The target is a DUS-like FMN-binding domain-containing protein from Pseudomonas, or possibly one domain of it: MERILLEHLAALHVFYGDVMGVRIARKHVGWYLATLPGAREFRALFNRLEDTEAQCANVREFFSQGCKGPDNQNDKEVAA

The starting design is an 88-residue minibinder: MSEKEEAAYYSIKLMIILLRAAKRGVIDREAFIEVYGEQPRIAFILEEIRSGKSPEDAFRSAIRVAIKELGLRGEAVEELRREARKAL

Computed backbone of the complex, before any changes:
Amino acid sequence: MERILLEHLAALHVFYGDVMGVRIARKHVGWYLATLPGAREFRALFNRLEDTEAQCANVREFFSQGCKGPDNQNDKEVAA
Amino acid sequence: MSEKEEAAYYSIKLMIILLRAAKRGVIDREAFIEVYGEQPRIAFILEEIRSGKSPEDAFRSAIRVAIKELGLRGEAVEELRREARKAL
């Protein structure tokens, strides 16, 4: 999921430019995040980001924390 | 993945294909924005999966719908078909 979301963001940013690309990404990524359990707070944060680099960095950060889906199998703190 | 997550996954693949084709001029830029610019096709793909189609077949259906809604012909159809095969 992470890789394809980042690819999507890049395509949106290139196609629409920085300002409109950020706005369109909020709509599209917001719909995708709504399908993921546990992404509600991240969706709210994502919608407040104002530049292309912030959108990409925060997607990477979200998935690096293992906050995807109800199964956080790569999160050692959850397994402890 | 849940059915919702699979539908989202394939909706993203569809949008990447369409964005790249529109950037290259294969799809009319304004037609793409008018039809797909505001929202992805998650609901359509999810309904296809829930009706019993494999996620891959639901994605193929979404490609056919895009060809129809965007009024694509000739080389644009072949490009989308080629890109859809690569995405699977």
């Amino acid at each position: 999921m992470e890789r394809i979301l980042l690819e999507h963001l890049a395509a949106l940013h290139v196609f629409y430019g920085d300002v409109m690309g950020v706005r369109i990404a909020r709509k599209h990524v917001g719909w995708y995040l709504a399908t993921l359990p546990g992404a509600r707070e991240f969706r709210a944060l994502f919608n407040r980001l104002e530049d292309t680099e912030a959108q990409c960095a925060n997607v990477r950060e979200f998935f690096s924390q293992g906050c995807k889906g109800p199964d956080n199998q790569n999160d050692k703190e959850v397994a402890a | 993945m849940s059915e919702k997550e699979e539908a989202a996954y394939y909706s993203i693949k569809l949008m990447i294909i369409l964005l790249r084709a529109a950037k290259r001029g294969v799809i009319d830029r304004e037609a793409f924005i008018e039809v797909y610019g505001e929202q992805p096709r998650i609901a359509f793909i999810l309904e296809e999966i829930r009706s019993g189609k494999s996620p891959e077949d639901a994605f193929r259906s979404a490609i056919r719908v895009a060809i129809k809604e965007l009024g694509l012909r000739g080389e644009a159809v072949e490009e989308l078909r080629r890109e859809a095969r690569k995405a699977l």

The site is mostly helical, with one stretch running from target M1 to Y16 and another from target K27 to P37. The binder meets it with helix 1, parts of helices 2 and 3, and the loop between those two. All structures and binding effects here are computed, and none is measured. Each mutant is made from the running best and compared with it.

Should I12L go into the affinity-maturation round? Yes; it is predicted to boost binding. In binder helix 1, isoleucine lies against target I4, H8 and Y32. Leucine keeps these partners and reaches target L5, while binder S11 gains a hydrogen bond to target Y32 and binder M15 leaves target H8. Moving the side chain's branch outward probably improves the fit. This mutant becomes the running best.

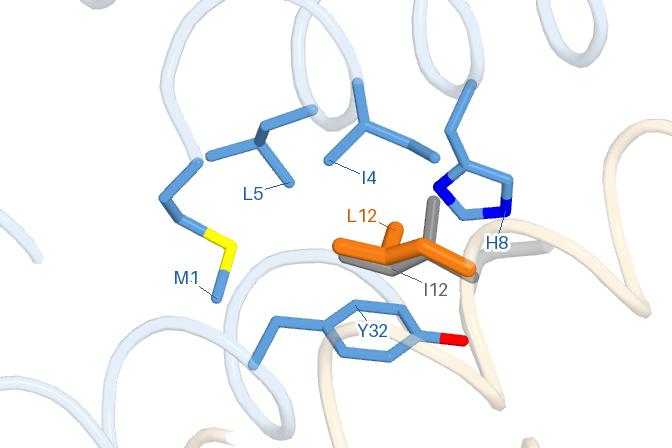
I12L is shown with target M1, I4, L5, H8 and Y32, with the old side chain gray, the new one orange and target residues blue. The close-ups each come from a single predicted structure, whose polar contacts are dashed; the text goes by what most predictions agree on, which may be fewer bonds.

Is I16H/E38Y likely to hurt the interaction? Yes, it is predicted to, and the pair is dropped. Histidine in helix 1 keeps isoleucine's contacts with target I4, E7 and H8 and adds a hydrogen bond to H8. In the loop, tyrosine gives up glutamate's salt bridge to target K27 and finds no lasting partner. Either burying a polar ring or losing the charge pair could be responsible.

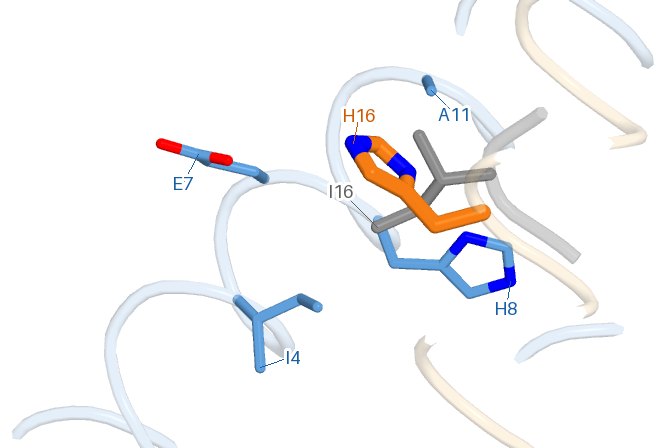
I16H is shown with target I4, E7, H8 and A11.

Does E5D make the association less stable? Yes, the modelled association weakens, so glutamate stays. Near the start of helix 1, it rests on target L36, whereas the shorter aspartate only grazes target M1 and T35. Binder A8 and S11 also lose contacts with target T35 and Y32, respectively. Since the charge is unchanged, reach or glutamate's greater preference for helices may matter.

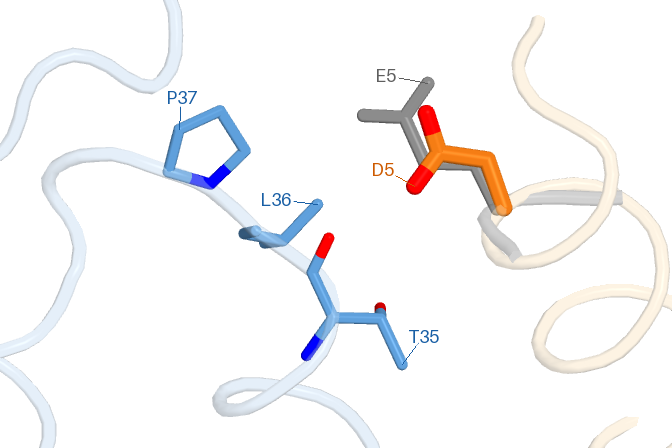
E5D is shown with target T35, L36 and P37.

Is the A22R mutant predicted to bind more strongly? No, far more weakly, and it is set aside. Both residues touch target F15 from helix 1, and the mutant even gains contacts elsewhere, so contacts do not explain the result. A long, charged side chain may be hard to accommodate beside that aromatic ring.

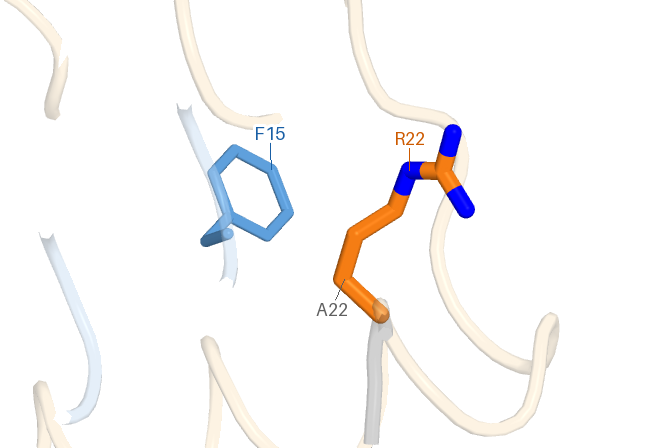
A22R is shown with target F15.

Should E38D/Q39K be carried forward? Yes; computed binding improves, making this the running best. In the binder loop, aspartate preserves the salt bridge to target K27. Glutamine only brushes target H28 and W31, and lysine only W31. These contacts offer no clear explanation, and neither replacement can be credited alone.

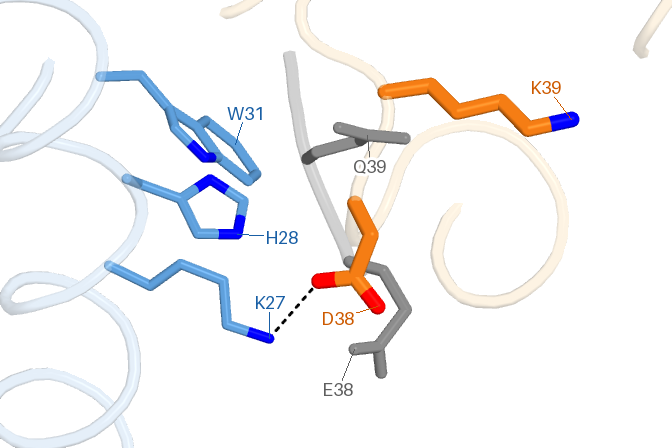
E38D/Q39K is shown with target K27, H28 and W31.

Would L12I hurt the interaction? Yes, the predicted loss is large, and leucine stays. Restoring isoleucine in helix 1 removes the contact with target L5, along with hydrogen bonds from binder S11 to target Y32 and from the binder G37 backbone to target H28. The two side chains are similarly hydrophobic, which again points to shape.

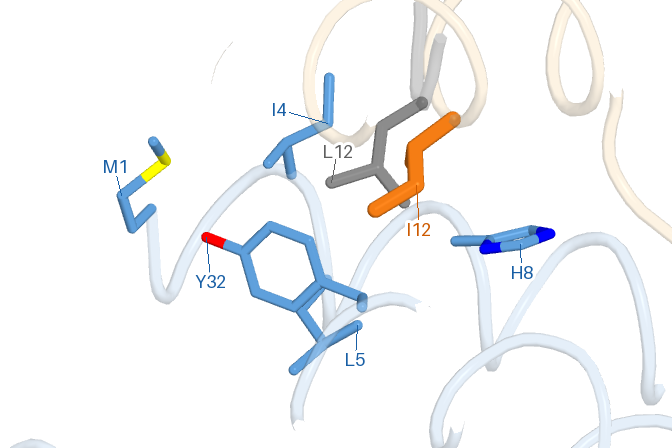
L12I is shown with target M1, I4, L5, H8 and Y32.

Does L19A destabilize the complex? Yes, the modelled association is much less stable, so the replacement is rejected. This helix 1 leucine nestles against target A11, L12 and F15, while alanine scarcely reaches A11 and F15. Shortening it probably leaves a hydrophobic patch poorly covered.

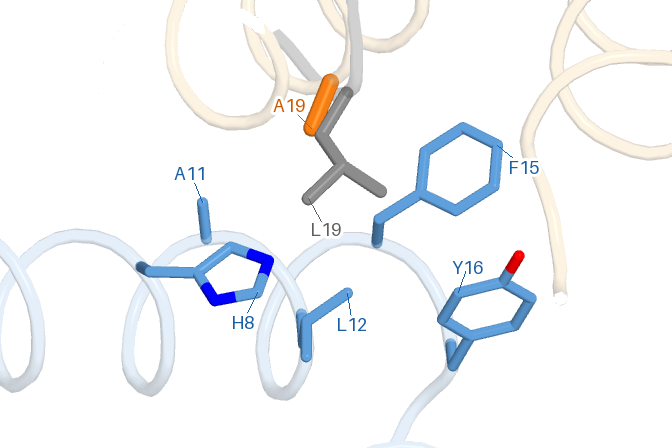
L19A is shown with target H8, A11, L12, F15 and Y16.

Is the K4F mutant expected to bind more strongly? No, more weakly, so lysine remains. Early in helix 1, lysine just skims target T35. Phenylalanine makes no consistent target contact, and binder A8 loses its hold on T35. The ring probably adds exposed hydrophobic surface with nothing to cover it.

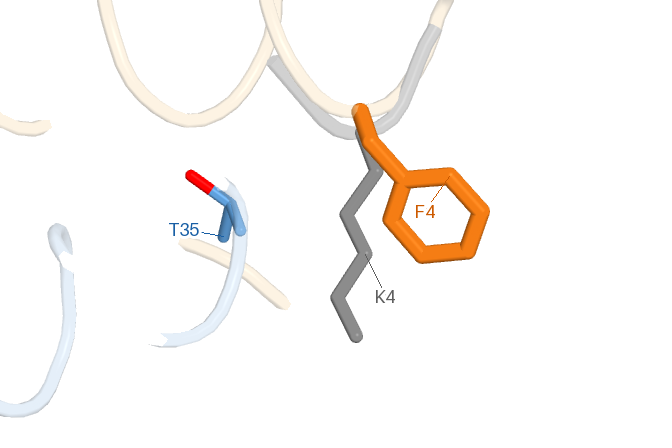
K4F is shown with target T35.

Does K13N belong in affinity maturation? No; it is predicted to undermine binding. Both side chains meet target I4 from helix 1, so the contacts leave the loss unexplained. Asparagine's poor helix-forming tendency is one possible cause.

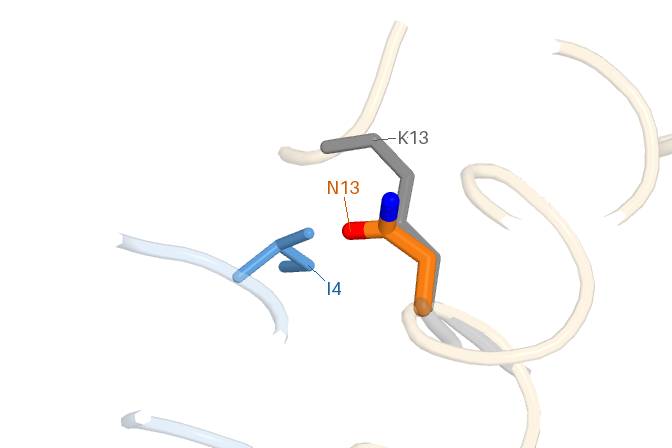
K13N is shown with target I4.

Is I16F likely to harm the interaction? Yes, predicted binding falls sharply, and isoleucine stays. In the middle of helix 1, phenylalanine still touches target E7 but trades target I4 and H8 for A11. Binder R20 also loses its salt bridge and packing with target E7. The ring seems too bulky to sit where isoleucine does.

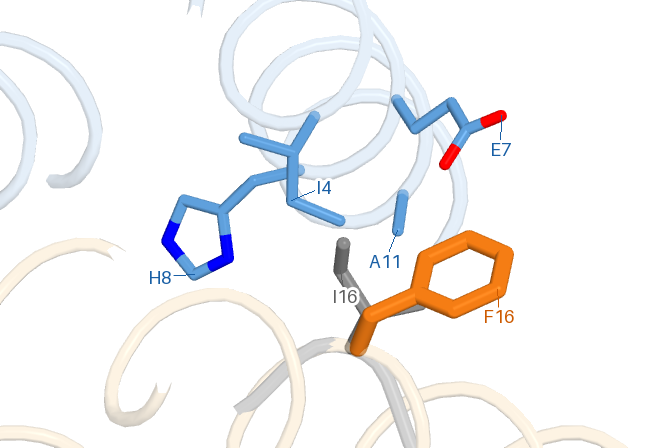
I16F is shown with target I4, E7, H8 and A11.

Does V35A make the association less stable? No, it is computed to be more stable, and this mutant becomes the running best. Neither side chain, in helix 2, makes sustained contact with the target. Binder D38 gains a hydrogen bond to target H28, while binder E5, K13 and I42 lose contact with target L36, I4 and W31, respectively. The benefit is presumably indirect, perhaps through how the neighboring loop settles.

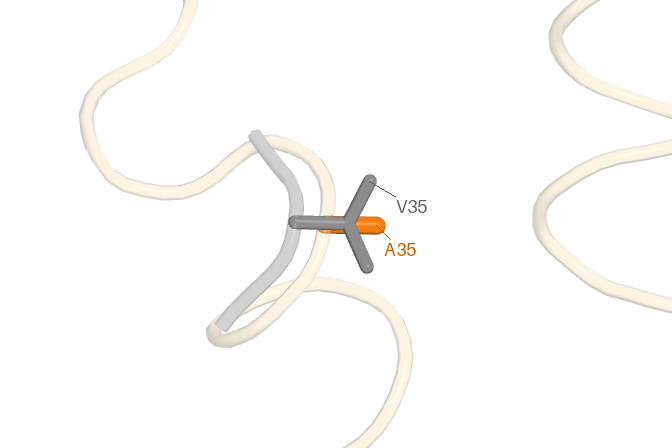
V35A is shown with no target residue near enough to draw.

Is the L12Q mutant predicted to bind more tightly? No, far more weakly, so it is discarded. Glutamine in helix 1 still touches target I4 and Y32, but loses target L5 and exchanges packing against target H8 for a hydrogen bond. That bond probably cannot repay the cost of taking an amide out of water.

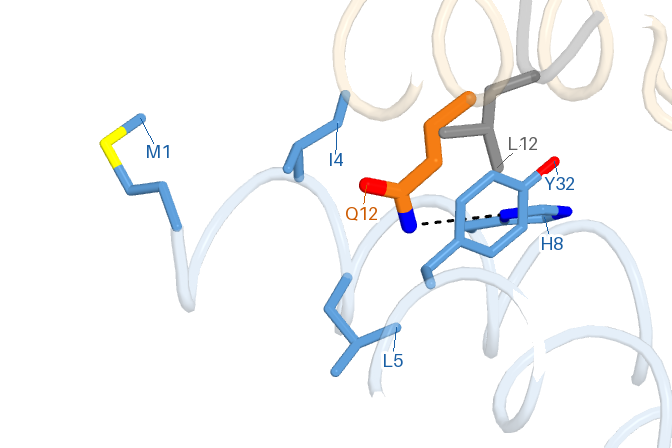
L12Q is shown with target M1, I4, L5, H8 and Y32.

Should K4E/L19Y be taken forward? No; modelled binding declines. Both replacements lie in helix 1. Glutamate, like lysine, hardly meets target T35. Tyrosine keeps leucine's contacts with target A11, L12 and F15 and adds target H8 and Y16, but binder K23 comes away from F15. The larger ring may crowd the patch, though its effect cannot be separated from the charge reversal.

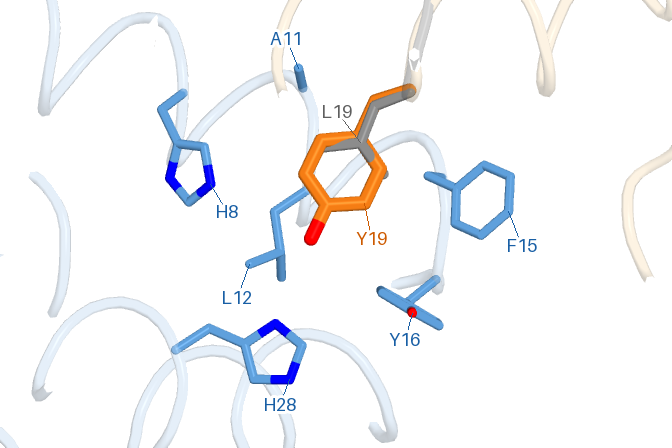
L19Y is shown with target H8, A11, L12, F15, Y16 and H28.

Would I16H alone hurt the interaction? Yes, it is expected to, and the running best is unchanged. Histidine again retains target I4, E7 and H8 and forms a hydrogen bond to H8. Packing shifts along helix 1, with binder Y9 moving from target I4 to M1 and binder R20 no longer lying against target E7. Together with I16F, this suggests that the position prefers a compact aliphatic side chain to a ring.

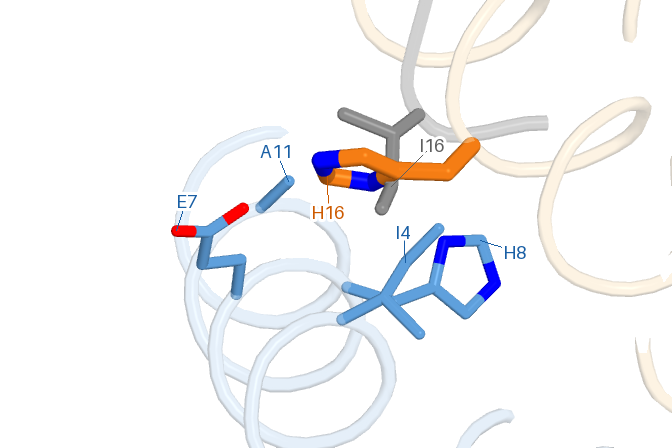
I16H is shown with target I4, E7, H8 and A11.

Does R20K loosen the association? No, predicted stability is about the same, and arginine is retained. Lysine in helix 1 loses arginine's packing against target E7 but preserves the salt bridge, suggesting that positive charge is the more important feature.

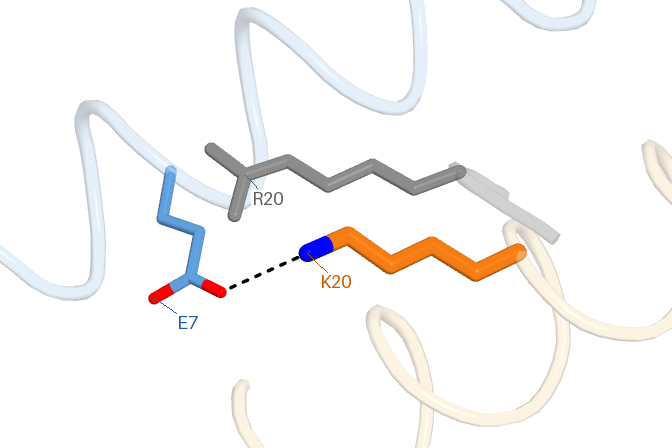
R20K is shown with target E7.

Is the G37E mutant predicted to bind more strongly? No, it appears comparable, so glycine stays. Glutamate keeps the loop's backbone hydrogen bond to target H28, touches target Y16 and I24, and forms a hydrogen bond to Y16. Binder D38, however, loses its own bond to target H28, so the gains and losses may cancel.

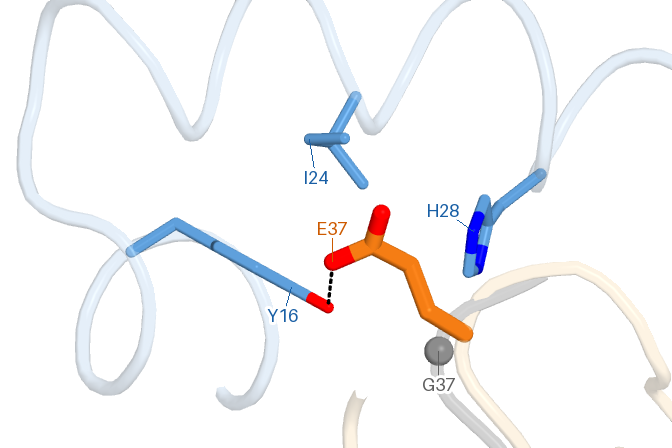
G37E is shown with target Y16, I24 and H28.

The best design overall carries I12L/V35A/E38D/Q39K. Its interface is modelled with confidence, and it is predicted to bind far better than the starting design.

Its sequence is: MSEKEEAAYYSLKLMIILLRAAKRGVIDREAFIEAYGDKPRIAFILEEIRSGKSPEDAFRSAIRVAIKELGLRGEAVEELRREARKAL

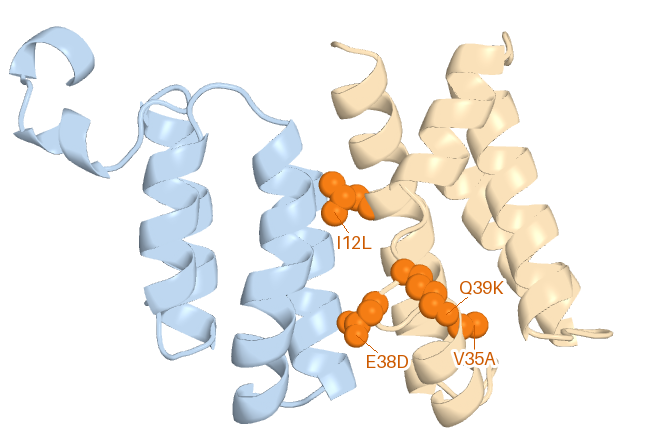
The final complex is shown with the target pale blue, the binder pale orange and the side chains of I12L/V35A/E38D/Q39K as orange spheres.

Against this target, the predictions favor a closely fitted aliphatic face on binder helix 1: leucine at 12 against target I4, L5, H8 and Y32, isoleucine at 16 against target I4, E7 and H8, and leucine at 19 against target A11, L12 and F15. Alanine suits binder position 22, beside the same F15 that binder K23, R29, F32 and I33 surround.

Around that face, the favored designs keep glutamate at binder position 5, arginine or lysine at 20 for target E7, and an acidic residue at 38 for target K27, although aspartate's benefit is seen only together with Q39K. Alanine is preferred to valine at binder position 35, off the interface. The predictions argue against isoleucine or glutamine at binder position 12, rings at 16, truncation at 19, arginine at 22, phenylalanine at 4 and asparagine at 13. An added contact or hydrogen bond does not by itself promise better predicted binding.